# Nanobody design against an Actinokineospora anti-sigma factor antagonist

This site on the Actinokineospora anti-sigma factor antagonist poses a mixed chemical problem. Its helices and loops set nonpolar side chains among serines, threonine and arginines, so a binder must cover greasy surface without leaving buried polar groups unpartnered. All structures and binding outcomes here are computed predictions, not measured results.

Target sequence: MNNEPVTATVERGEGRVVVRVSGEVDMATAPVLAEALDRAFTGGDPARVVVDLTGVSFFASSGLALLAQTSARARDTDTDVVVVVAPGGPTERAITVTSMDRSIRVVHDLAGATSDSA

Starting nanobody: QVQLVESGGGLVQAGDSLRLSCAASGLTSSIAVMGWFRQAPGREREFVASIIGDIILGYGTDSVKGRFAISRDNAKNTMYLQMNSLKPEDTAVYYCAAIRFGYVVGGYDYWGQGTQVTVSS

Numbering runs sequentially along each chain, not by an antibody scheme, and residues belong to the binder unless marked as the target's. Each variant is built on and compared with the parent, the best design so far.

## I52K + G58Y + Y103W

In CDR2, Ile52 rests against target Ala65, and Gly58 grazes target Ser99, Arg102 and Ser103. Tyr103 in CDR3 has no steady partner. The variant scores far below the parent and has no reliable pose. A buried charge at 52 or crowding at 58 could be responsible.

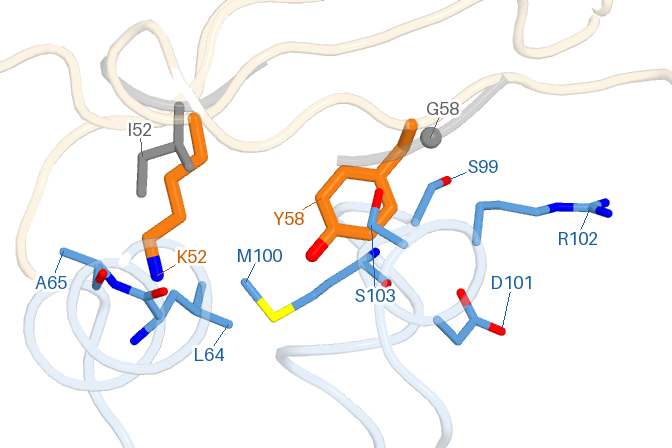
G58Y and I52K overlaid on the parent's pose, with old side chains gray, new ones orange, and target residues including Ala65 and Ser99 blue. Throughout, dashed lines are the polar contacts of just the one model drawn; the text counts only contacts that most of the models share.

## V33S + L57Q

Val33 in CDR1 and Leu57 in CDR2 both cover target Thr98; Leu57 also meets target Met100 and hydrogen-bonds through its backbone to target Ser103. Predicted affinity falls. No dependable pose emerges, plausibly because both changes put polar groups against largely nonpolar surface.

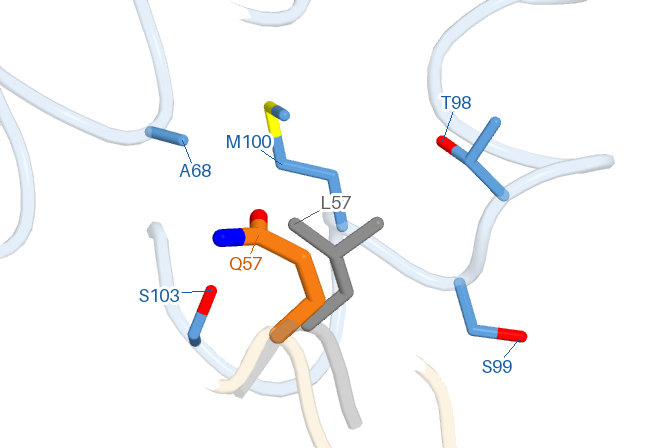
L57Q beside target Thr98, Met100 and Ser103.

## I31N + I52V

Ile31 in CDR1 has no consistent contact, while Ile52 lies against target Ala65. The calculation favors this variant, and both changes carry forward. Asn31 meets target Met27 and makes a backbone hydrogen bond to target Ser61. Val52 keeps target Ala65, now joined by Ile55. The added bond may help, but neither change is tested alone.

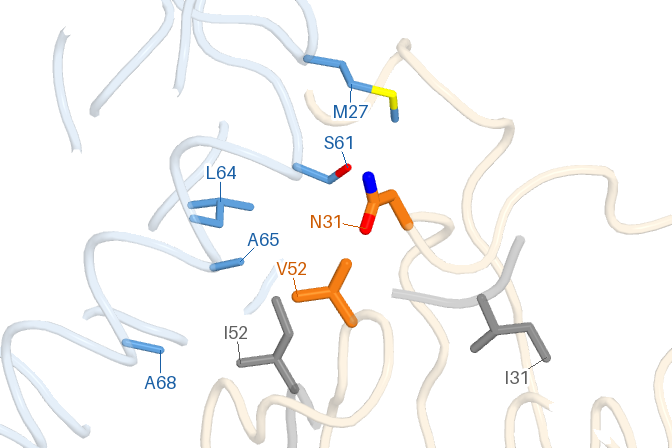
I52V and I31N with target Met27, Ser61 and Ala65.

## S50Y + I55R

In CDR2, Ser50 hydrogen-bonds to the backbone of target Thr98, and Ile55 leans on target Ala65 and Gln69. The pair is predicted to weaken binding greatly. The binder cannot be placed reliably; tyrosine may be too large for the serine's niche, and arginine may suit the helix face poorly.

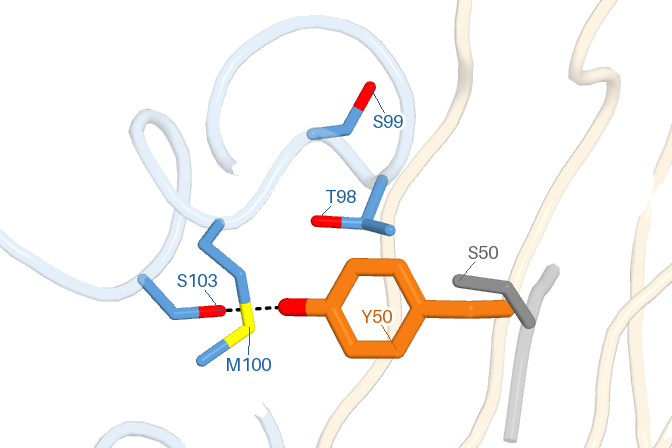
S50Y near target Thr98, Ser99 and Met100.

## I56L + L57I + G102K

Ile56 skims target Ala68, Leu57 covers target Leu64 and Thr98, and Gly102 in CDR3 just reaches target Phe58. The prediction is about level, so the parent stays. Ile57 contacts target Thr98, Met100 and Ser103, and Lys102 bonds backbone to backbone with target Ser61. Losses at target Met27 and Ala65 may offset the gains.

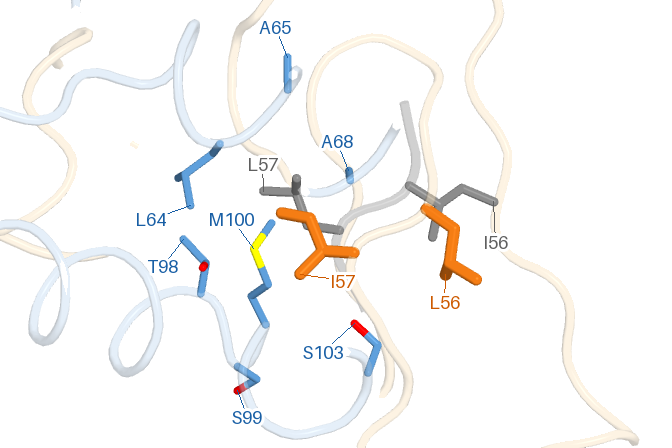
L57I and I56L with target Ala68, Thr98 and Met100.

## Y103S + V104W + V105I

In CDR3, Tyr103 lacks a steady contact, Val104 sits against target Ser61, Leu64 and Ala94, and Val105 meets target Arg93. The variant comes out ahead in the prediction and becomes the parent. Trp104 keeps the valine's partners, adds target Ala60 and Arg93, and hydrogen-bonds to the backbone of target Phe59. Binder Ser103 and Ile105 only brush target Arg93. An indole offers both broad surface and a donor, which may suit this patch, though its share is not isolated.

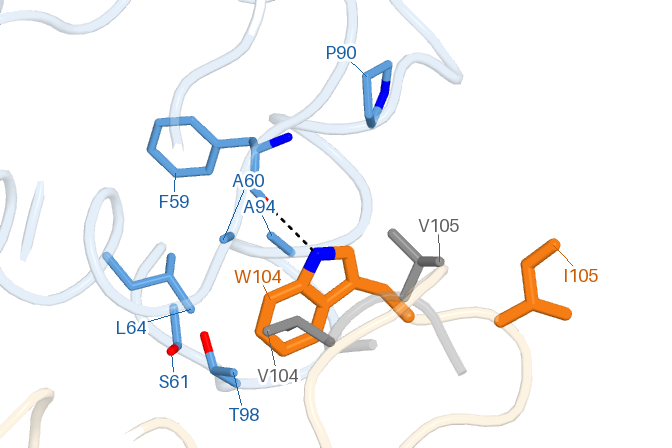
V104W and V105I among target Phe59, Ala60, Leu64 and Ala94.

## I56V + G106D

Ile56 lightly touches target Ala68, and Gly106 in CDR3 has no stable partner. Predicted affinity is essentially unchanged, and neither change is kept. Asp106 forms a salt bridge and a backbone hydrogen bond with target Arg93, while Val56 disengages and Ile55 loses target Ala65. The cost of stripping water from the charges may cancel their attraction.

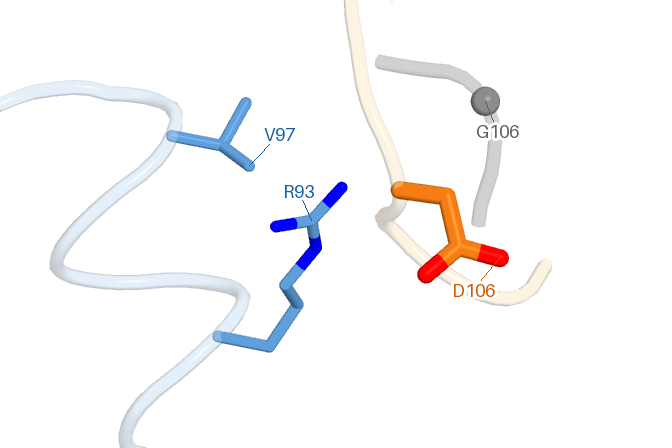
G106D with target Arg93 and Val97, the parent overlaid on the new pose.

## I99F + S103D

In CDR3, Ile99 grazes target Val97 and Thr98, and binder Ser103 grazes target Arg93. The calculation strongly disfavors the variant. With no trustworthy pose the cause is uncertain, although a rigid ring at 99 might crowd the helix.

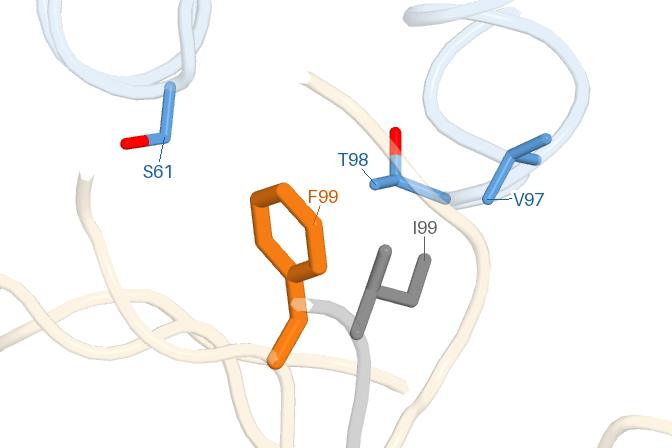
I99F near target Ser61, Val97 and Thr98.

## L57G + Y108F

Leu57 nestles against target Leu64 and Met100, while Tyr108 in CDR3 skims target Val97 and Thr98. Predicted affinity falls sharply. Gly57 offers only a backbone bond to target Ser103, Phe108 settles on target Val97, and Trp104 loses its hydrogen bond. Removing the leucine probably leaves a nonpolar gap.

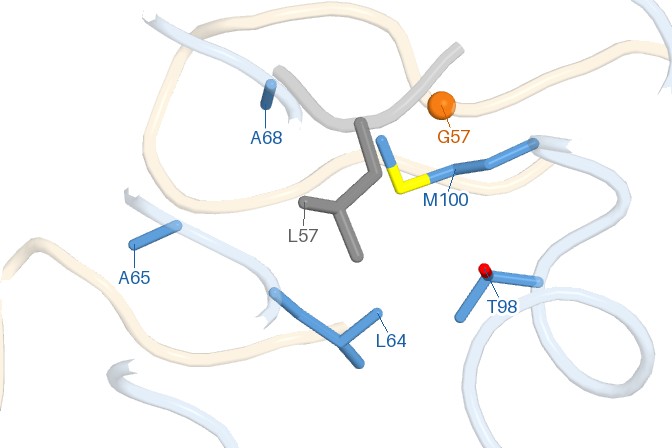
L57G beside target Leu64, Thr98 and Met100.

## N31V + W104L

Asn31 bonds through its backbone to target Ser61. Trp104 spans target Ala60, Ser61, Leu64, Arg93 and Ala94 and bonds to target Phe59. This variant comes out far behind in the prediction. Val31 preserves the backbone bond, but Leu104 retains only target Ala60, Leu64 and Ala94, suggesting that the lost indole contacts matter.

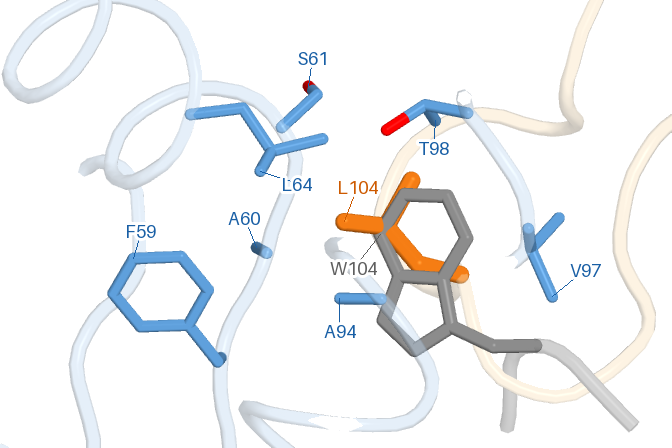
W104L with target Phe59, Ala60, Leu64 and Ala94.

## I56Y + G58A + Y59F + Y108P

All four old contacts are light: Ile56 with target Ala68, Gly58 and Tyr59 around target Ser103, and Tyr108 with target Val97 and Thr98. The result scores far below the parent. Its pose is unresolved, and those faint contacts explain little; adding proline or replacing glycine may distort the backbone.

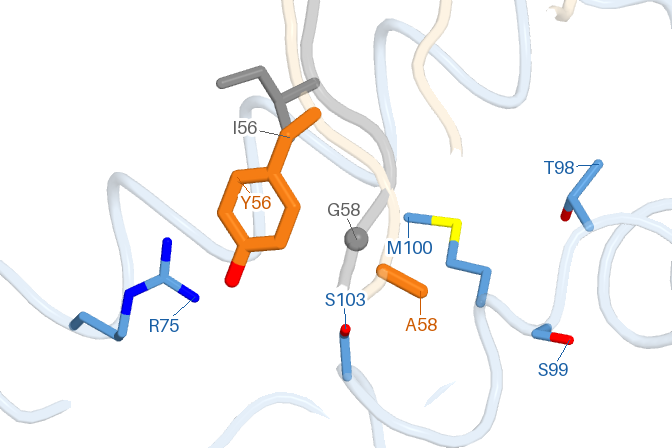
I56Y and G58A near target Arg75, Ser99 and Ser103.

## L57Y + S103Y + W104N + Y108L

Leu57 and Trp104 share target Leu64 among their contacts, while binder Ser103 and Tyr108 skirt target Arg93 and Val97, respectively. Binding is predicted to weaken severely. No convincing arrangement appears, perhaps because nonpolar contacts in two loops are disturbed together.

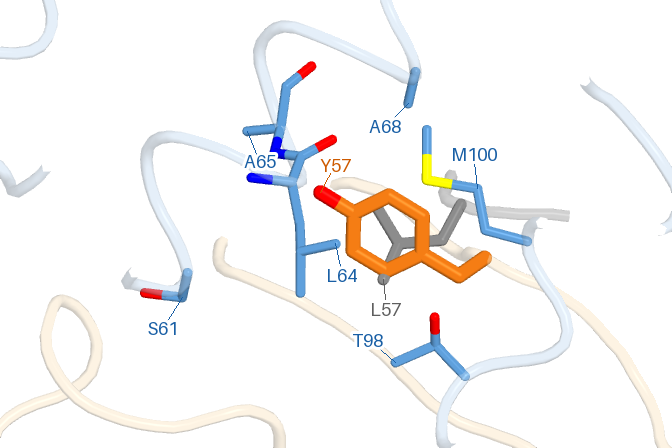
L57Y beside target Leu64, Ala68 and Met100.

## S50H + L57F

Ser50 bonds to the backbone of target Thr98, and Leu57 contacts target Leu64 and Met100. The variant is disfavored by the calculation. In a shifted pose, His50 meets target Met100 and bonds to target Ser103, while Phe57 reaches as far as target Ala68, Ser71 and Ile104. Asn31 and Val33 lose contacts, so the larger rings may gain surface by displacing the binder.

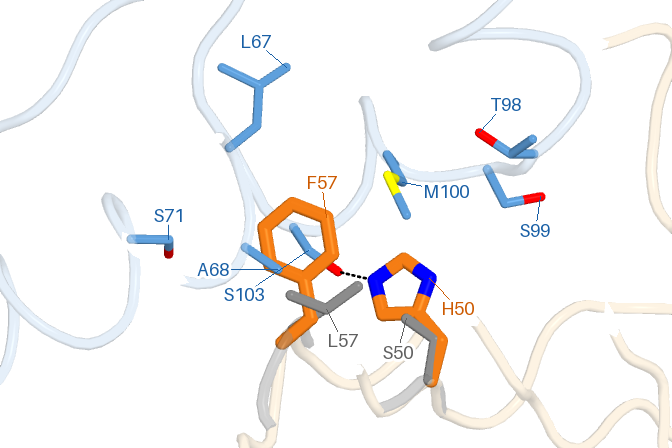
L57F and S50H with target Ala68, Ser71 and Met100, the parent overlaid on the new pose.

## N31S + I55F + Y59R + Y108K

Asn31 bonds to target Ser61, Ile55 contacts target Ala65 and Gln69, and Tyr59 and Tyr108 brush target Arg102 and Val97, respectively. Predicted affinity falls steeply. The binder finds no settled placement; added positive charges might be repelled by the site's arginines.

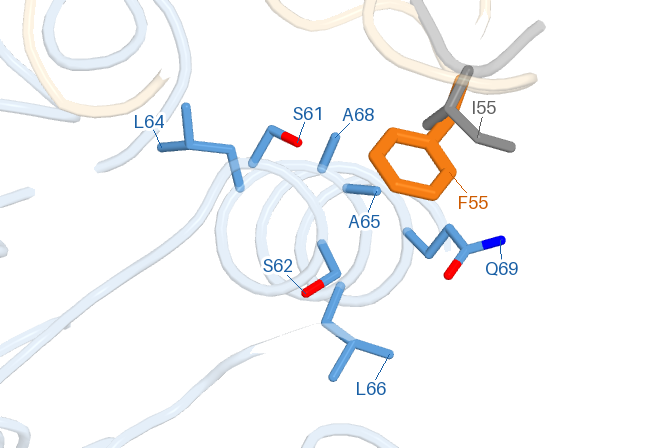
I55F overlaid on the parent's pose, near target Ala65, Ala68 and Gln69.

## I55L + F101A + G106D + Y108F

Ile55 lies against target Ala65 and Gln69. In CDR3, Phe101 and Gly106 lack steady partners, and Tyr108 grazes target Val97 and Thr98. The variant scores above the parent, and all four changes carry forward.

The pose shifts: Leu55 covers target Ala68 and Gln69, Ala101 brushes target Ser61, Asp106 pairs with target Arg93, and Phe108 rests on target Val97. Framework Phe47 and CDR2 Ser50 close against target Thr98, while Trp104 loses its hydrogen bond. G106D and Y108F each appear earlier in variants that bring no gain, so the benefit may depend on the combination.

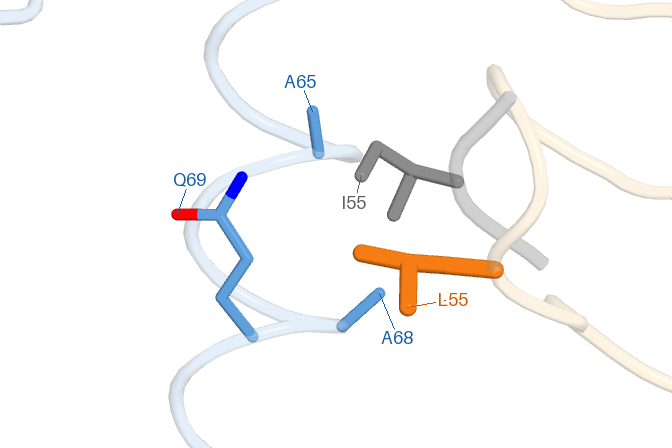
I55L with target Ala65, Ala68 and Gln69.

## G58L + Y59W

Gly58 skims target Thr98 and Ser99, and Tyr59 skims target Ser99 and Arg102. The calculation heavily disfavors the pair. Trp59 presses closer to the tyrosine's partners and Leu58 grazes target Ser103, but Phe47, Ser50 and Leu57 all lose their packing against target Thr98. The added bulk seems to pry this region open.

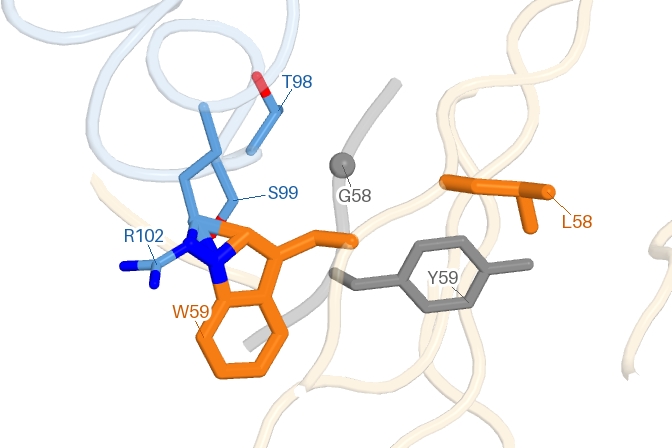
Y59W and G58L near target Thr98, Ser99 and Arg102.

## G58T + D106A

Gly58 lightly meets target Thr98 and Ser99, while Asp106 holds target Arg93 by a salt bridge and a backbone bond. The variant lands far behind in the prediction. Thr58 contacts target Ser99 and Met100, yet Phe47 and Ser50 loosen from target Thr98, and Ala106 loses both bonds. Either loss could contribute.

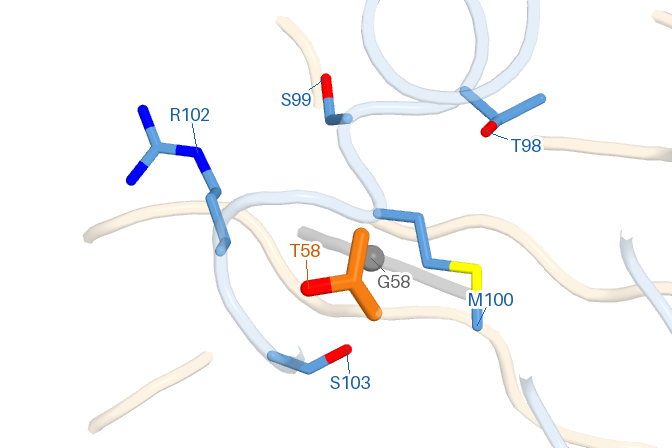
G58T beside target Thr98, Ser99 and Met100.

## N31H + L57Y + Y59R + D106E

Asn31 bonds to target Ser61, Leu57 covers target Leu64, Thr98 and Met100, Tyr59 grazes target Ser99 and Arg102, and Asp106 pairs with target Arg93. These changes are predicted to weaken binding greatly. His31 moves to target Ser62 and Ala65, Tyr57 keeps only its backbone bond, and Arg59 stays peripheral. Glu106 forms no salt bridge, suggesting that charge alone does not secure that pairing.

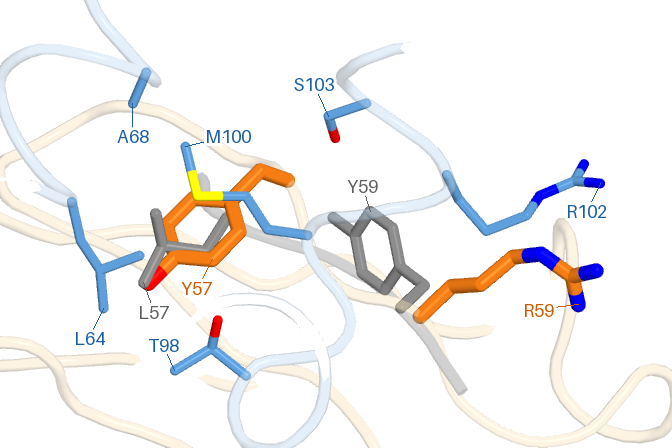
L57Y and Y59R with target Leu64, Met100 and Arg102.

## The resulting design

The overall best combines I31N + I52V + I55L + F101A + Y103S + V104W + V105I + G106D + Y108F. It scores far above the start, with a confidently predicted interface.

Final sequence: QVQLVESGGGLVQAGDSLRLSCAASGLTSSNAVMGWFRQAPGREREFVASIVGDLILGYGTDSVKGRFAISRDNAKNTMYLQMNSLKPEDTAVYYCAAIRAGSWIDGFDYWGQGTQVTVSS

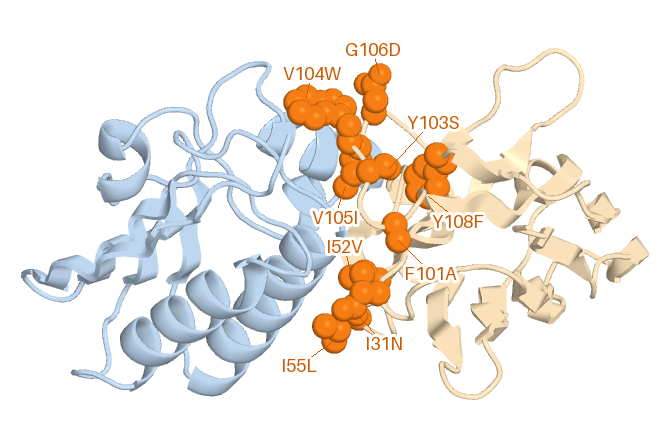
The whole complex, with the target pale blue, the binder pale orange and side chains that differ from the start as orange spheres.

## What the predictions favor

Every variant combines changes, so preferences at single positions are inferences. In CDR2, the predictions favor aliphatic side chains: Val52 on target Ala65, Leu55 on target Ala68 and Gln69, and Leu57 across target Leu64, Thr98 and Met100, where isoleucine also appears tolerated. Small Ser50 and Gly58 seem to let Phe47 approach target Thr98.

In CDR3, they favor broad nonpolar cover. Trp104 ends up against target Phe58 and Pro90, Ile105 against target Ala60, Ala94 and Val97, and Phe108 against target Val97. Polar contacts complete the interface: Asp106 pairs with target Arg93, framework Asp62 with target Arg102, and the Asn31 backbone with target Ser61, which Val33 also touches.

The predictions argue against rings at 50, any tested replacement of Gly58, glycine, glutamine or aromatics at 57, shrinking Trp104, and positive charge in CDR2. Above all, they disfavor bulk that gains a local contact while loosening the fit around target Thr98.